A histidine on one of the target's helices stands out at this site, ringed by side chains from an antibody's CDR-H3 loop. The target is a PIN domain-containing protein from the Microgenomates group, and the binder is an antibody Fv. Every structure and outcome here comes from computation, and none from measurement.

Target sequence: MQKFLVDTNVWIDFLNKRENAIDLINKLTQTGEVFSSILTIIELRAGWTDEKSRHFLPIFYAQTKIIDISIEIAELAGRFLQVYKTKGISLSTVDTIIGSTAIMENCQLVTGNKKDFPMPEIKLYEIEE

Starting design: VH: EVQLVQSGAEVKKPGSSVKVSCKASGYTFDDDAFHWVRQAPGQSLEWIGYIKRKDGKTDYNQKFKNRATLTVDNPTNTAYMELSSLRSEDTAFYYCVNDLGYPDYWGQGTLVTVSS VL: DIQLTQSPSTLSASVGDRVTITCRASESKKKVSFLGITWFQQKPGKAPKLLMYAGKLLHSGVPSRFSGSGSGTEFTLTISSLQPDDFATYYCQQERNYRWSFGQGTKVEVK

Numbering runs sequentially along each chain. Binder residues carry VH or VL, and all others belong to the target. Besides that histidine, His55, the site offers nonpolar Phe14 and Ile59, positive Lys17 and Lys52, and negative Glu19, Asp23 and Glu51. Each mutant is made from and compared with the reference, the best design so far.

Q: What happens when VH leucine 100 goes to glutamate and VH tyrosine 102 to asparagine?

A: Predicted affinity is lower, and the starting design remains the reference. Both original side chains rest against His55, and VH Tyr102 also reaches Ile59. The mutant cannot be placed reliably on the target. Polar replacements may cover this surface poorly, though neither swap is tested alone.

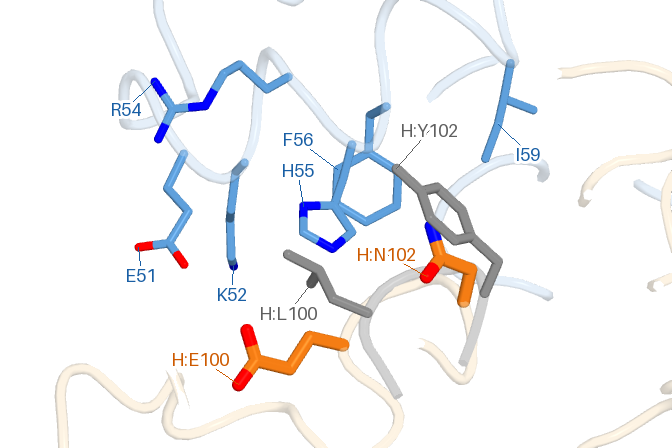
VH leucine 100 to glutamate and tyrosine 102 to asparagine, with old side chains gray, new ones orange and target residues, including His55 and Ile59, blue. In every panel, a dashed line is a polar contact in that particular model; the description keeps to bonds found in a majority of the models.

Q: How does VH aspartate 104 to threonine fare?

A: It is predicted to boost binding greatly and becomes the reference. The aspartate hydrogen-bonds to His55, which the threonine only grazes. The gains lie elsewhere: VH Thr28 hydrogen-bonds to Glu51, VH Phe29 meets Phe56, and the VH Leu100 backbone bonds to His55. Removing the charge may let the neighboring loops settle better against this helix.

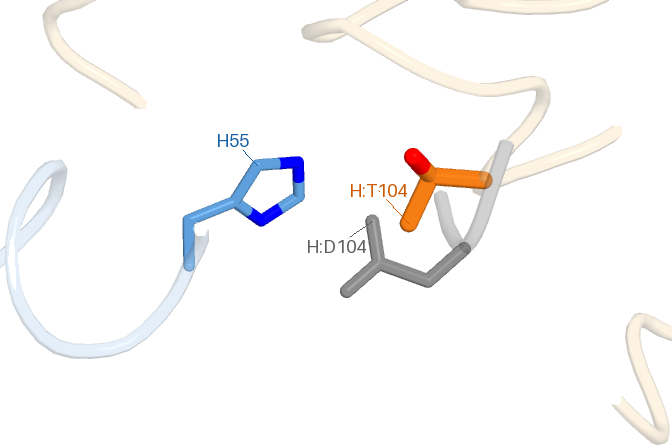
VH aspartate 104 to threonine, beside target His55.

Q: What about VH tyrosine 102 to leucine with VH threonine 104 to histidine?

A: The pair is computed to be strongly unfavorable and is dropped. In the reference, VH Tyr102 hydrogen-bonds to His55 and lies against it and Ile59. No dependable pose emerges for the mutant. Leucine lacks the ring and hydroxyl, and histidine adds bulk near His55, so either could be responsible.

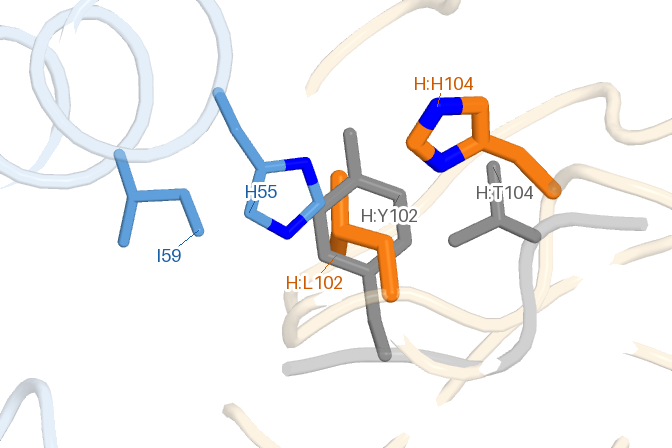
VH tyrosine 102 to leucine and threonine 104 to histidine, with target His55 and Ile59.

Q: What does VH tyrosine 102 to tryptophan do?

A: The predicted effect is negative, so tyrosine stays. The larger ring keeps Ile59 but leaves His55 for Phe14, Lys17 and Ile22. Neighbors adjust: VH Pro103 meets His55, VH Phe29 loses Phe56, and VL Leu35 trades Gln63 for Ile25 and Asn26. In this setting, the rearrangement seems to cost more than it returns.

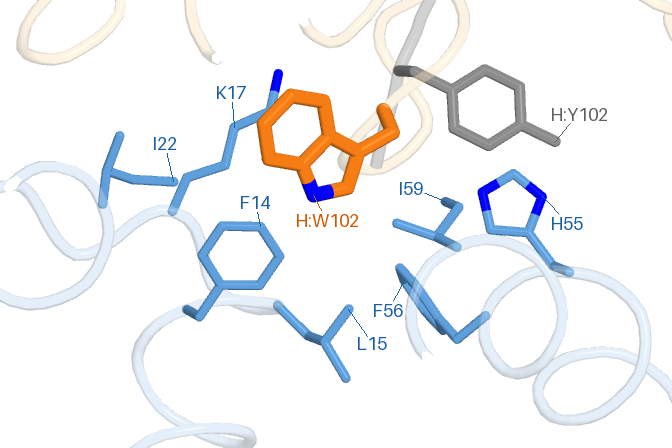
VH tyrosine 102 to tryptophan, among target Phe14, Lys17, Ile22, His55 and Ile59.

Q: What follows from VH glycine 101 to leucine plus VL glutamate 95 to glutamine?

A: Predicted affinity is much lower, and neither swap is kept. The leucine retains the backbone bond to Lys17 and reaches Phe56 and Ile59, but VH Phe29 loses His55 and Phe56. Neutral glutamine reduces a salt bridge with Lys17 to a hydrogen bond. Crowding, lost charge pairing or both could explain the drop.

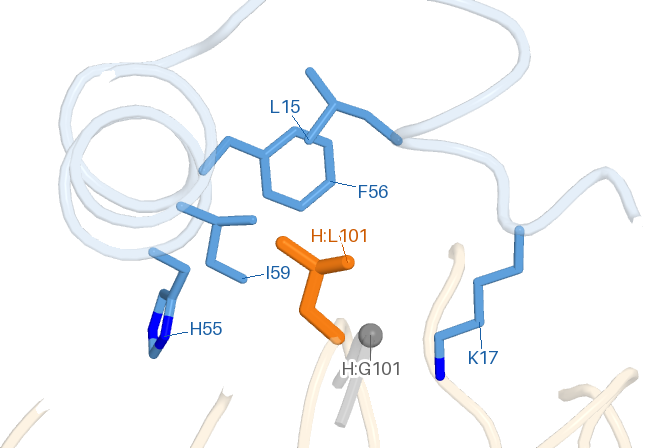
VH glycine 101 to leucine, with target Lys17, His55, Phe56 and Ile59.

Q: How does VL valine 32 to leucine compare?

A: Predicted affinity is essentially unchanged, and the reference stands. Either side chain merely brushes Asn26, suggesting a peripheral position. Elsewhere, VL Asn97 gains a hydrogen bond to Glu19 while VL Leu35 loses Gln63.

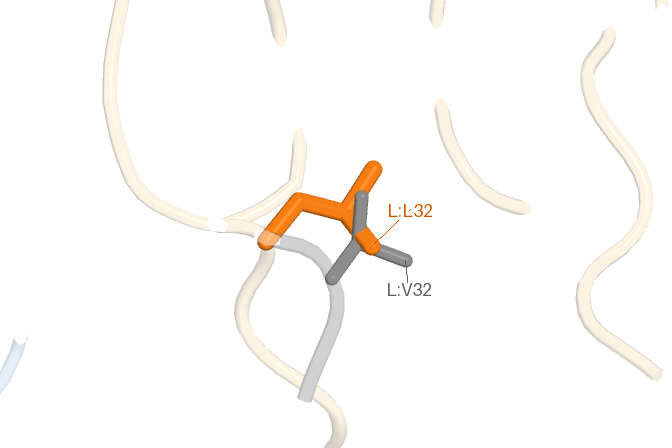
VL valine 32 to leucine, with no target residue near enough to draw.

Q: What happens with VH tyrosine 102 to serine?

A: This swap is predicted to diminish binding sharply and is set aside. The mutant's placement is too uncertain for its contacts to be read. Serine keeps a hydroxyl but is probably too short to cover His55 and Ile59 as the ring does.

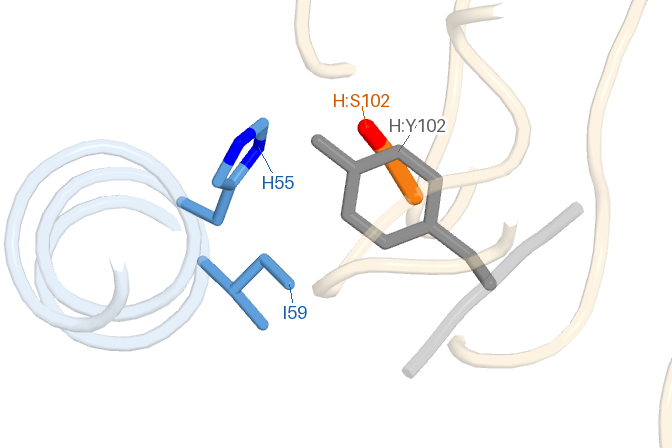
VH tyrosine 102 to serine, near target His55 and Ile59.

Q: What about VH proline 103 to isoleucine?

A: Predicted affinity is higher, making this the new reference. Proline has no lasting contact, whereas isoleucine leans on His55. VH Tyr102 moves from His55 to Phe14, packing there and bonding to its backbone, and the VH Gly101 backbone switches from Lys17 to His55. A branched nonpolar side chain covering the histidine may free the tyrosine to reach further.

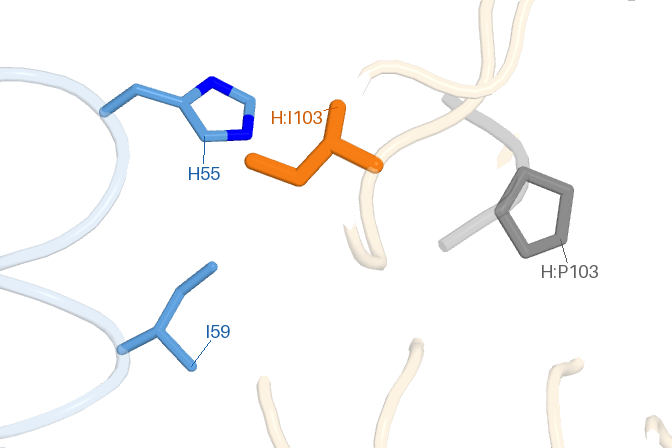
VH proline 103 to isoleucine, with target His55 and Ile59 and the old binder laid onto the new pose.

Q: What does VL glutamate 95 to leucine do?

A: The predicted effect is strongly negative, so glutamate stays. It lies along Lys17 and forms a salt bridge that leucine cannot make. The mutant yields no trustworthy pose, but the result, like that of the mutant with glutamine here, suggests that Lys17 prefers an acidic partner.

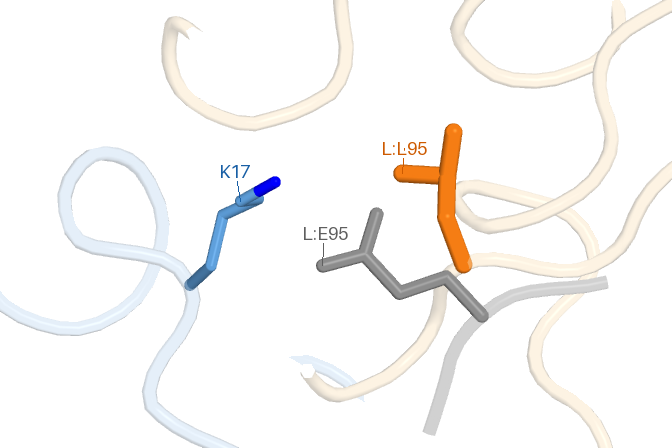
VL glutamate 95 to leucine beside target Lys17, with the mutant laid onto the earlier pose.

Q: How do VH threonine 28 to glycine and VH isoleucine 103 to proline fare together?

A: They are computed to be unfavorable, and the reference holds. Glycine gives up the threonine's hydrogen bonds to Glu51, and proline gives up the packing on His55. The pose shifts, and VH Tyr102 returns from Phe14 to His55. Undoing the earlier gain probably contributes, while the glycine's share is unclear.

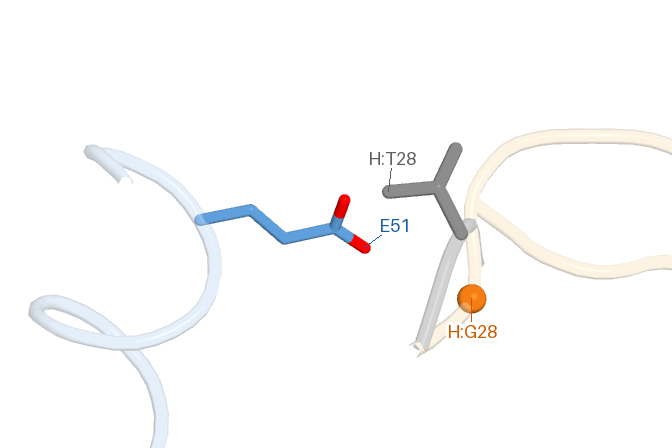
VH threonine 28 to glycine, beside target Glu51.

Q: What comes of VH leucine 100 to tyrosine with VL serine 33 to aspartate?

A: Predicted affinity is far lower, and both are discarded. The tyrosine touches His55, but the backbone bonds to it from VH positions 100 and 101 disappear. The aspartate replaces a hydrogen bond to Asp23 with a negative charge close to that acid. Repulsion is a plausible cause, though it cannot be separated from the VH swap.

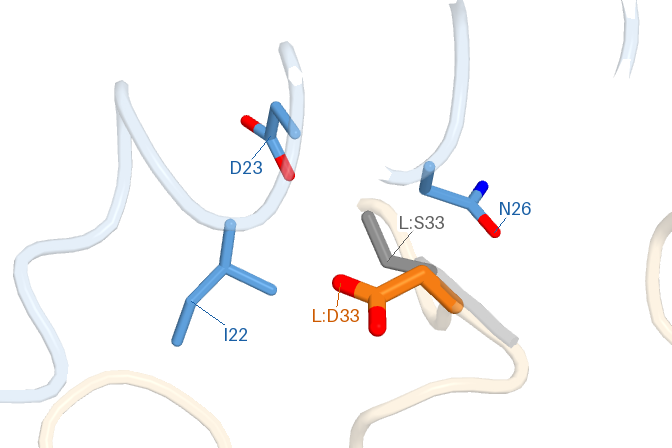
VL serine 33 to aspartate, with target Ile22, Asp23 and Asn26.

Q: What about VH phenylalanine 29 to glutamate and VL tyrosine 98 to glutamate?

A: Together they are predicted to diminish binding greatly and are not kept. The phenylalanine spans Glu51, Lys52, His55 and Phe56, while its replacement sits by Thr49 and Lys52. VL Glu98 loses the tyrosine's contact with Lys17. The binder shifts, and VH Asp99 loses its salt bridge to Lys17. Even near lysines, added acids apparently fail to make up for lost ring packing.

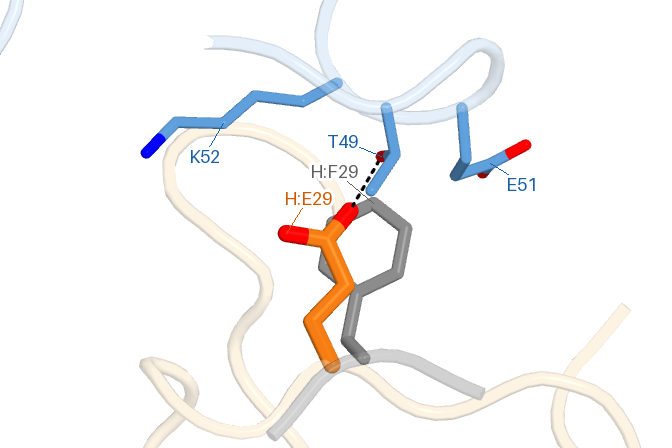
VH phenylalanine 29 to glutamate, with target Thr49, Glu51 and Lys52 and the old binder laid onto the new pose.

Q: What happens with VH tyrosine 102 to tryptophan and VL lysine 30 to glycine?

A: The predicted effect is positive, and both enter the reference. Tryptophan keeps Phe14, Lys17 and Ile59, adds Ile22, and bonds to the backbone of Leu15 instead of Phe14. VL Tyr98 loses Lys17. Unlike in the earlier tryptophan mutant, VH Ile103 now covers His55, which may make the larger ring worthwhile. Neither residue at VL position 30 holds a steady contact, but an indirect contribution remains possible.

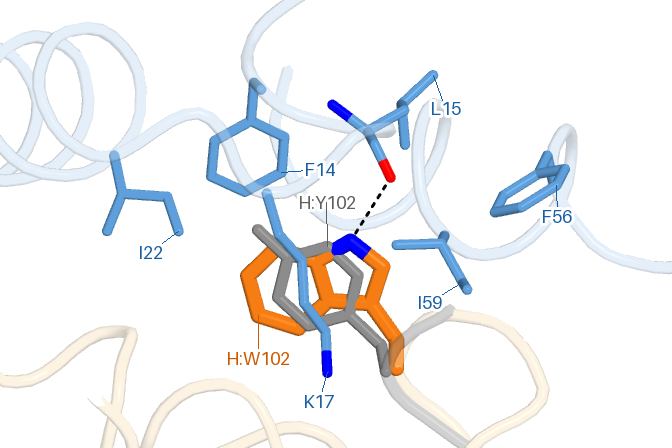
VH tyrosine 102 to tryptophan, among target Phe14, Leu15, Lys17, Ile22 and Ile59.

Q: How does VL tyrosine 53 to aspartate compare?

A: It is computed to be unfavorable, so tyrosine remains. This framework ring rests on Ile59, whereas aspartate finds no stable partner. VL Leu57 picks up Ile59, but VL Ser33 loses Asp23 and Asn26. A short, charged side chain probably suits this nonpolar spot poorly.

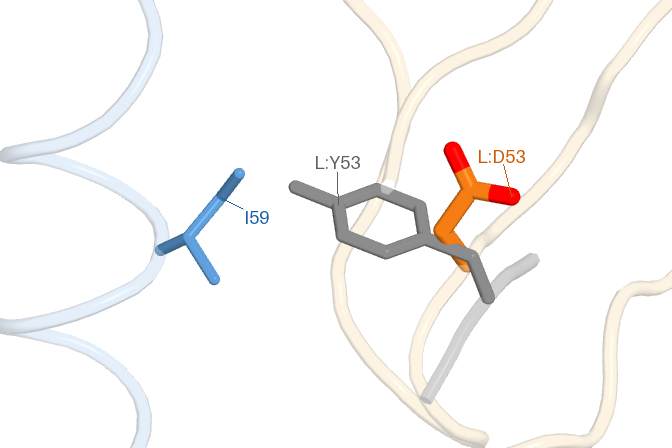
VL tyrosine 53 to aspartate, near target Ile59.

Q: What do VH aspartate 31 to threonine and VL phenylalanine 34 to tryptophan do?

A: The predicted effect is about neutral, and the reference is retained. Threonine gives up a salt bridge with Lys52, and VH Phe29 loses Phe56. VL Trp34 makes a backbone hydrogen bond to Asn26, which the phenylalanine only skims. These changes may cancel, or each may matter little.

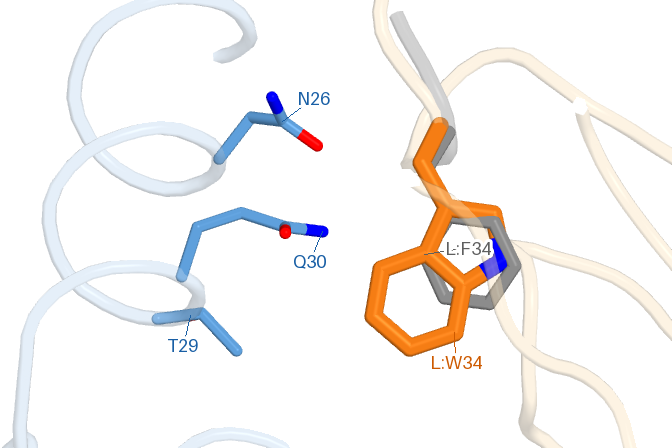
VL phenylalanine 34 to tryptophan, with target Asn26, Thr29 and Gln30.

The best design overall carries VH Trp102, VH Ile103, VH Thr104 and VL Gly30. Its predicted affinity is much higher than the starting design's, and its interface is modelled with confidence.

Final design: VH: EVQLVQSGAEVKKPGSSVKVSCKASGYTFDDDAFHWVRQAPGQSLEWIGYIKRKDGKTDYNQKFKNRATLTVDNPTNTAYMELSSLRSEDTAFYYCVNDLGWITYWGQGTLVTVSS VL: DIQLTQSPSTLSASVGDRVTITCRASESKGKVSFLGITWFQQKPGKAPKLLMYAGKLLHSGVPSRFSGSGSGTEFTLTISSLQPDDFATYYCQQERNYRWSFGQGTKVEVK

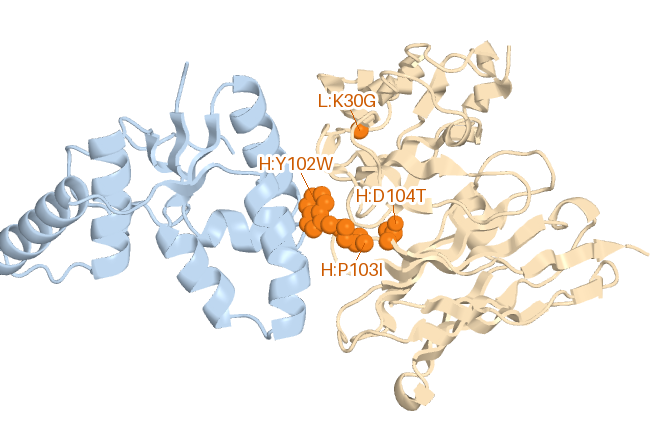
The final complex, with the target pale blue, the binder pale orange and side chains that differ from the start as orange spheres.

Against this target, the predictions favor a CDR-H3 that covers both His55 and the nonpolar surface of Phe14, Ile22 and Ile59. That means an aromatic ring at VH 102, nonpolar isoleucine at VH 103 and neutral threonine rather than aspartate at VH 104, with the backbone of VH Leu100 and VH Gly101 bonding to His55. Tryptophan at VH 102 comes out ahead only in the design that also has VH Ile103 and VL Gly30.

Around this core, the predictions favor an acid at VL 95, joining VH Asp99 at Lys17, and a ring at VL 53 against Ile59. Less directly tested are VH Phe29 along the His55 helix, VH Thr28 at Glu51, and VL Lys31, VL Ser33 and VL Arg96 facing the acidic patch of Glu19 and Asp23. The predictions argue against a small side chain at VH 102 or an uncharged one at VL 95 and, mostly from paired swaps, against bulk at VH 101, negative charge beside Asp23, and acids in place of packing side chains.